Client: The target is a bacterial rubrerythrin diiron-binding domain-containing protein.

Target sequence: MKKDQLIEILYKALDSEEEANSHFYTYTIKSLKYYKWLSEDKKEKVKNIITRLRDDSQRHKNMIENLIQQVQESERNVF

Starting antibody Fv: VH: EVTLKESGPALVKPTQTLTLTCTFSGFSGYFRYIEVGWIRQPPGKALEWLANIDYRNRKYYNPSLKNRLTISKDTSKNQVVLTMTNMDPVDTATYYCARALSSRLYVWGQGTMVTVSS VL: DIQMTQSPSSLSASVGDRVTITCLASDDIARNLAWYQQKPGKAPKLLIYAGSSLESGVPSRFSGSGSGTDYTLTISSLQPEDFATYYCQQYDGSSTTFGGGTKVEIK

Backbone model:
């Protein structure tokens, strides 16, 4: 695999993590206040679950960013 | 090692347009993916974010300044350019460019002092 | 727009002291928070990112903690070279905001 192909794959993976975080996890957490038919106990449970998923997504994002930095700094052109 | 250097005028008159260039040295990767932020700091004051350009060439501006700011990449020159219109004496500051990764700023230029006065 | 309240604005401490600096965000920033050190006449230097991740080459006496809106930078044993101003930065979403800074002075 050529270096530029690997970098683009890693950035596409980063795109996916950013999309999930901004459009699903954060949006869902901030929207819970509008779900008046849910009890406060159930809102808290949903918030906790989605927060864990968001934290995992942030961890994956940081891992991908670190890989991108390593690949960019590598003298190798084939991986 | 990768280093960044800001270049532009040290003195600007009020109402003029400031153009600052961030030039990368020692970079051997693909510049199209480079992310850069611009930050300023008035003498003795806090850091203030101005603009970012990301790896997809998306552009983000400080909302209070966005009508005055334009950021762009020039991949042929390994440069990022910031333009700020209608300069005023309150814009006197040290201007930094910094290499970003998801907007955290992990390599900074040394900064360039820009004074705005008649 | 997310506002960052950094405290204290200044502190004095002795070599060997444990120093704690706090940043409060006006909204949940999902650990999208960085800490910077700036010495007089120099550019800032990244210390901590993602709330608690230590940047390469930064001494282990620096640590970051927090989640949601509340974040803390800790220097476990202050050294003479840690005399500086410290800034937090939130980078959640399309904009970023710095805290007002904390000047750490050696007693």

Consultant: Every structure and outcome here comes from a computational prediction, with no assay behind it.

Client: Numbering sequentially along each chain, is there a gain, a loss or no change from heavy R104S?

Consultant: A large predicted loss. Arg104, in CDR-H3, forms a salt bridge with target Glu65. With the small, neutral serine, the antibody cannot be placed reliably on the target, so there are no new contacts to interpret.

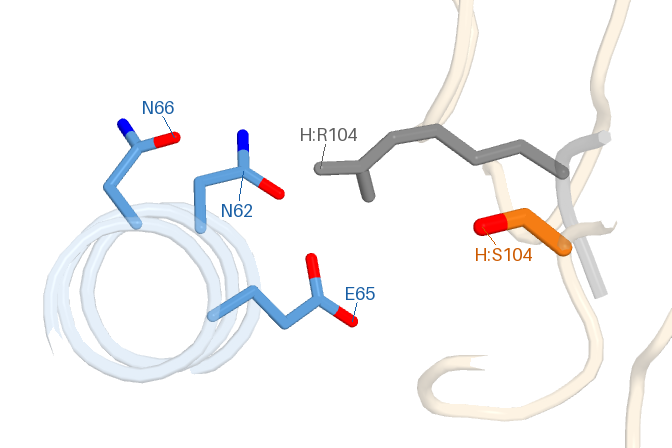
Heavy R104S, with the old side chain gray, the new one orange, and target Asn62, Glu65 and Asn66 blue. The close-ups each come from a single predicted structure, whose polar contacts are dashed; the text goes by what most predictions agree on, which may be fewer bonds.

Client: Does heavy R104I raise, lower or preserve binding?

Consultant: It is predicted to preserve it. Isoleucine gives up the salt bridge and only grazes target Glu65, while heavy Arg58 gains a bridge to target Asp15. Charge at 104 seems dispensable, and bulk may be what serine lacks. The parent sequence keeps arginine.

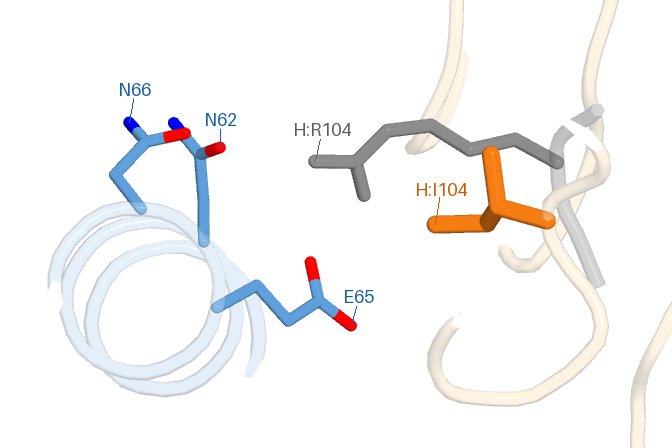
Heavy R104I beside target Asn62, Glu65 and Asn66.

Client: Is heavy Y55F + light A30L better, worse or the same as the parent sequence?

Consultant: Worse, by prediction. In CDR-H2, phenylalanine lacks the hydroxyl that bonds Tyr55 to target Asp15, and packing against target Tyr11 goes too. In CDR-L1, Ala30 rests on target Arg54, whereas leucine meets target Thr26, Ile29 and Lys30. The whole antibody shifts, and neither change can be blamed alone.

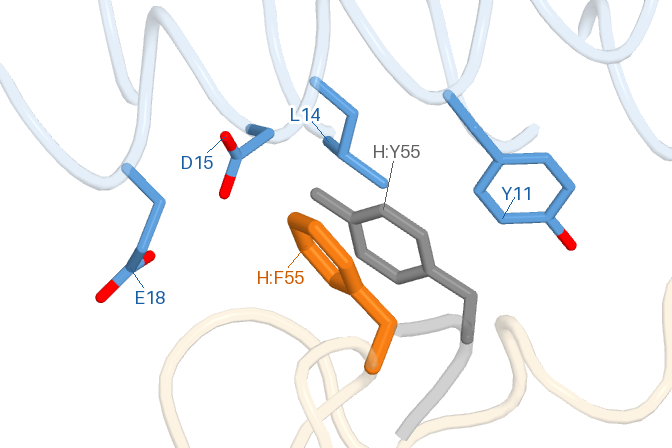
Heavy Y55F with target Tyr11, Leu14, Asp15 and Glu18.

Client: What is the expected affinity change for light S53N + G93I?

Consultant: An expected increase. Neither original residue keeps a steady hold on the target. Ile93, in CDR-L3, now lies against target Ser22 and His23, and Asn53, in CDR-L2, brushes target Asn62. Filling unused space plausibly helps, though the two contributions cannot be separated. This mutant becomes the parent sequence.

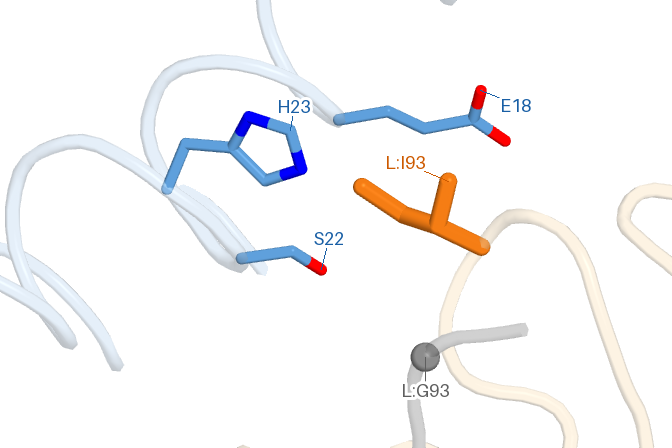
Light G93I with target Glu18, Ser22 and His23.

Client: Gain, loss or no change from heavy D54R?

Consultant: A predicted gain. Asp54, in CDR-H2, has no stable partner, while arginine forms a salt bridge with target Glu18. That stretch of target helix also carries Asp15 and Glu19, so a long, positive side chain probably suits it better than a short, negative one. The change is carried forward.

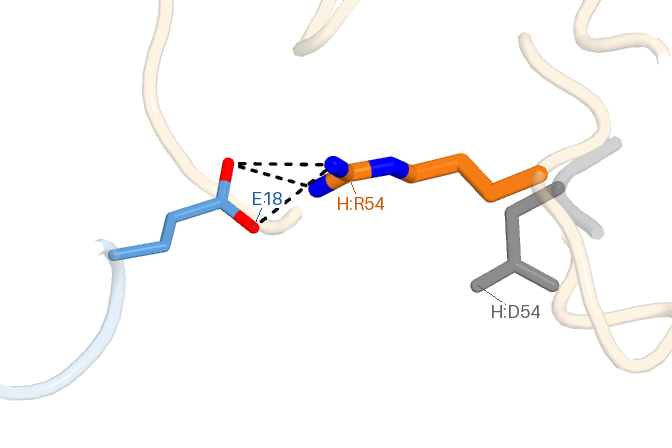
Heavy D54R beside target Glu18.

Client: Indicate whether heavy Y33R raises, lowers or preserves binding.

Consultant: It lowers predicted binding. Tyr33, in CDR-H1, hydrogen-bonds to target Asp4 and Glu8 and packs against Ile7 and Tyr11 on that helix. Arginine keeps the packing and forms salt bridges with both acids, but hydrogen bonds to the target's Asp4 backbone and Tyr11 disappear. Matching charges apparently cannot replace the tyrosine's fit.

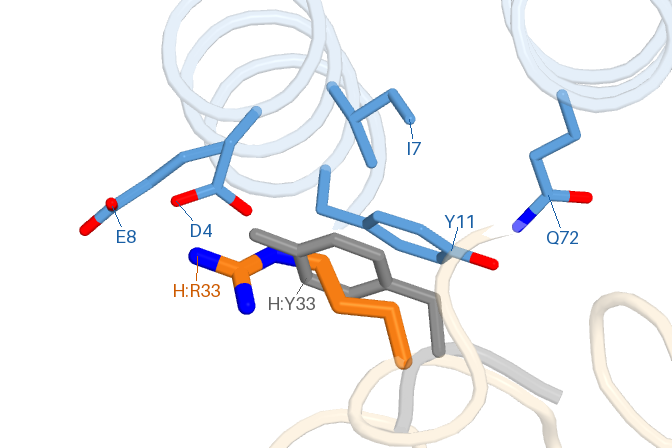
Heavy Y33R among target Asp4, Ile7, Glu8, Tyr11 and Gln72.

Client: Is heavy Y30F better, worse or the same for binding?

Consultant: About the same, as modelled. Either ring at this CDR-H1 position lies against target Lys3, Asp4 and Ile7, although the mutant drops a backbone hydrogen bond to target Gln72. The ring seems to matter more than its hydroxyl. Tyrosine stays.

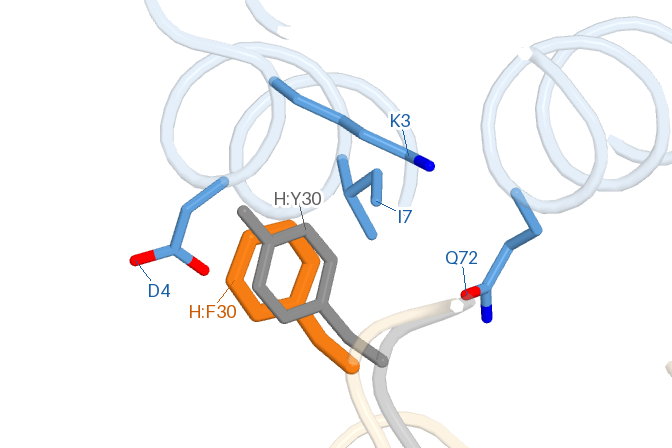
Heavy Y30F with target Lys3, Asp4, Ile7 and Gln72.

Client: How is affinity expected to move with light A30S + N32Q?

Consultant: A large decrease is expected. In CDR-L1, Ala30 packs against target Asn21 and Arg54 and bonds through its backbone to target Gln58; serine instead bonds to target Asp55. Asn32 hydrogen-bonds to target Asn21, Ser22, Gln58 and Lys61, of which glutamine keeps only Gln58. The longer amide may fit that network poorly, but serine could share the blame.

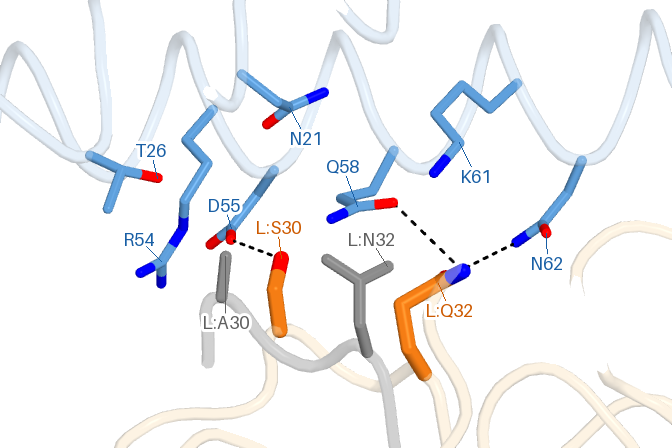
Light A30S + N32Q with target residues including Asn21, Arg54, Asp55, Gln58 and Lys61.

Client: Does light Y91L bring a gain, a loss or no change?

Consultant: A computed gain. Tyr91, in CDR-L3, only skims target Lys61, and leucine makes no lasting contact, so local contacts do not explain it. The effect may be indirect: heavy Phe27 now meets target Gln72 and the heavy Ser102 backbone bonds to target Glu65, though other contacts lapse. Leucine joins the parent sequence.

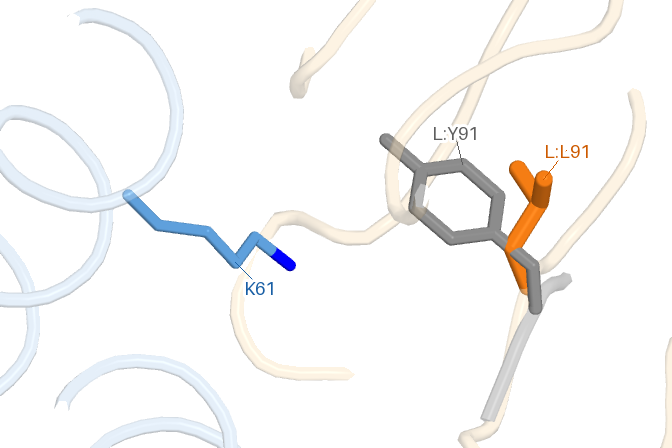
Light Y91L near target Lys61.

Client: Does light D28T raise, lower or preserve binding?

Consultant: It sharply lowers predicted binding. Asp28, in CDR-L1, forms a salt bridge with target Arg54, and threonine offers only a neutral hydrogen bond. The negative charge looks important, although distant CDR-H1 contacts with target Gln72 are also lost.

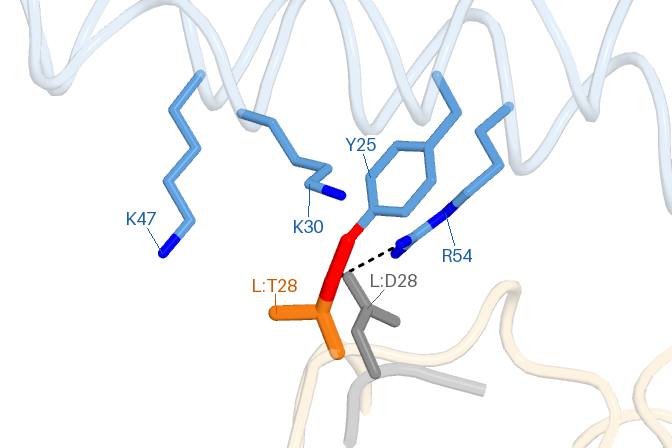
Light D28T with target Tyr25, Lys30, Lys47 and Arg54.

Client: Is heavy E35Y + L101N better, worse or the same as the parent sequence?

Consultant: Far worse, in the prediction. Position 35, in CDR-H1, is marginal either way: glutamate grazes target Tyr11, and tyrosine target Glu18. In CDR-H3, Leu101 packs against target Glu65, while the polar asparagine hardly reaches it or Glu18. Lost packing or crowding by the new ring could be responsible.

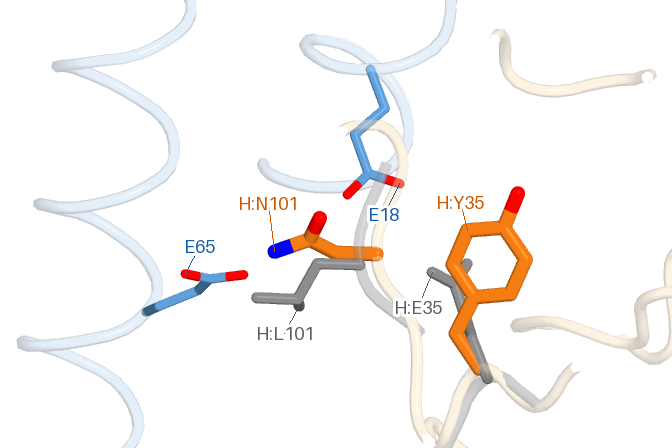
Heavy E35Y + L101N near target Glu18 and Glu65, with the old binder laid onto the new pose.

Client: What is the expected affinity change for heavy G29A?

Consultant: A large predicted decrease. Gly29, in CDR-H1, lightly touches target Lys3 and Gln72; alanine holds neither. Its neighbours Phe27 and Tyr30 also let go of target Gln72, and heavy Tyr33 loses its bond to the target's Asp4 backbone. Glycine may permit a loop shape that even a methyl group disturbs.

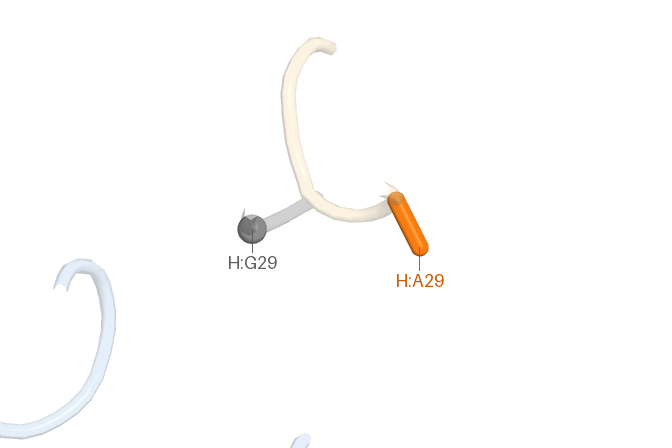
Heavy G29A, with the old binder laid onto the new pose and no target residue close enough to draw.

Client: Gain, loss or no change from light N53Y?

Consultant: A modelled loss. In the current parent sequence, Asn53 of CDR-L2 hydrogen-bonds to target Asn62, whereas tyrosine merely leans on it. A compact amide seems a better partner for another amide than a bulky ring is.

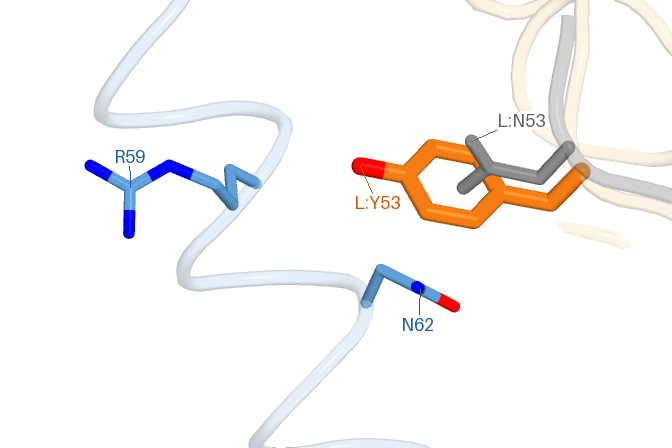
Light N53Y beside target Arg59 and Asn62.

Client: Indicate whether light R31I raises, lowers or preserves binding.

Consultant: It is predicted to lower it greatly. Arg31, in CDR-L1, forms a salt bridge with target Asp55. Isoleucine cannot, and settles against target Gln58, while light Ala30 and Asn32 lose hydrogen bonds to target Gln58 and Asn21, respectively. The charge pair probably helps seat the whole loop.

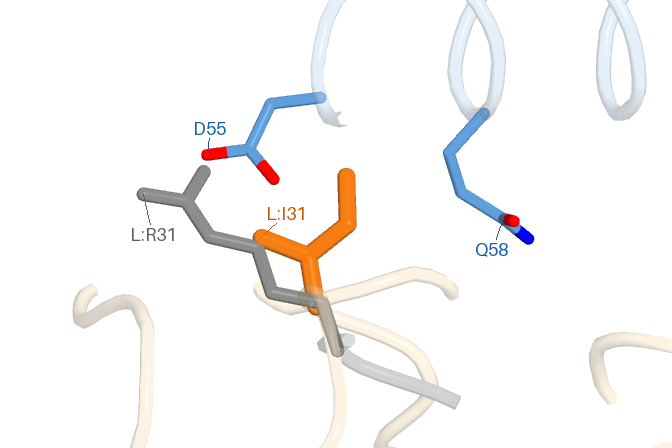
Light R31I with target Asp55 and Gln58.

Client: Is heavy Y55W + R56N better, worse or the same for binding?

Consultant: Much the same, by prediction. In CDR-H2, tryptophan keeps the tyrosine's packing against target Tyr11 and its hydrogen bond to target Asp15, and also reaches target Lys12. Position 56 trades a faint contact with target Glu8 for one with Asp15. Another aromatic hydrogen-bond donor appears acceptable at 55, at least in this pairing. Neither change is kept.

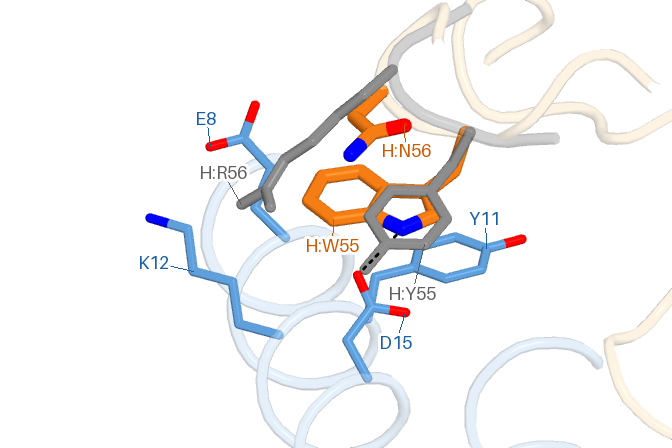
Heavy Y55W + R56N with target Glu8, Tyr11, Lys12 and Asp15.

Client: What affinity change is expected for heavy Y55L?

Consultant: A large computed decrease. Leucine still packs against target Tyr11 but cannot hydrogen-bond to target Asp15, and heavy Arg99 loses its salt bridge with target Glu73. Together with the phenylalanine and tryptophan mutants, this suggests that hydrophobic contact alone is insufficient here.

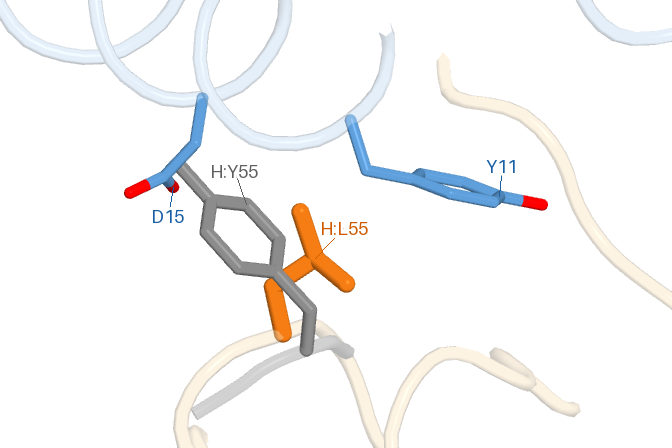
Heavy Y55L near target Tyr11 and Asp15, with the old binder laid onto the new pose.

Client: Gain, loss or no change from heavy R32K?

Consultant: No real change is predicted. Arg32, in CDR-H1, has no steady partner in this parent sequence, while lysine forms a salt bridge with target Asp4. Heavy Tyr55 also moves its hydrogen bond from target Asp15 to Glu8. An extra charge pair need not bring a net benefit, and arginine stays.

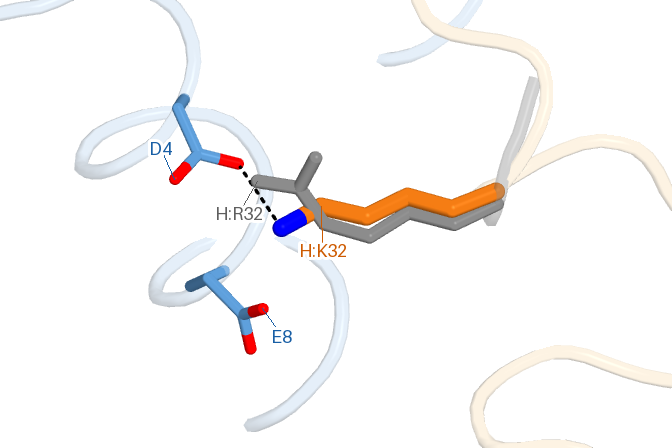
Heavy R32K beside target Asp4 and Glu8.

Client: Does heavy S28A raise, lower or preserve binding?

Consultant: It preserves modelled binding. Neither residue at this CDR-H1 position engages the target consistently, so the hydroxyl seems to contribute little. Heavy Tyr55 gains a bond to the backbone of target Tyr11 without evident benefit. Serine is retained.

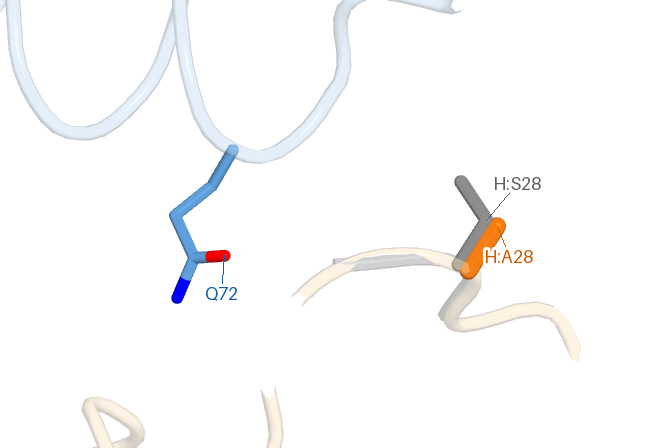
Heavy S28A near target Gln72.

Client: Which mutant ranks best overall?

Consultant: The one combining heavy D54R with light S53N + Y91L + G93I. It is predicted to bind far better than the starting antibody, and its interface is modelled with confidence.

Its sequence: VH: EVTLKESGPALVKPTQTLTLTCTFSGFSGYFRYIEVGWIRQPPGKALEWLANIRYRNRKYYNPSLKNRLTISKDTSKNQVVLTMTNMDPVDTATYYCARALSSRLYVWGQGTMVTVSS VL: DIQMTQSPSSLSASVGDRVTITCLASDDIARNLAWYQQKPGKAPKLLIYAGSNLESGVPSRFSGSGSGTDYTLTISSLQPEDFATYYCQQLDISSTTFGGGTKVEIK

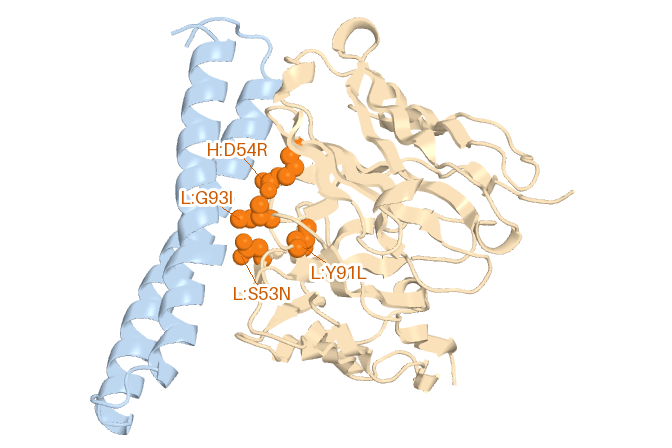
The whole final complex, with the target pale blue, the binder pale orange and side chains that differ from the start as orange spheres.

Client: What does this target want from a binder?

Consultant: The predictions favor charges matched patch by patch: heavy Arg54 against target Glu18, light Asp28 against target Arg54, and light Arg31 against target Asp55. Along the target's first helix, they favor a ring at heavy 30, tyrosine at heavy 33 and an aromatic hydrogen-bond donor at heavy 55, with glycine kept at heavy 29. Near target Glu65, heavy 104 tolerates arginine or isoleucine. On the light chain, asparagine does better than tyrosine at 53, as does leucine at 91. Paired changes give less certain support to heavy Leu101 and light Ala30, Asn32 and Ile93.

They argue against neutralizing light 28 or 31, shrinking heavy 104 to serine, leaving heavy 55 unable to hydrogen-bond, or trading heavy Tyr33 for arginine simply because acids lie nearby.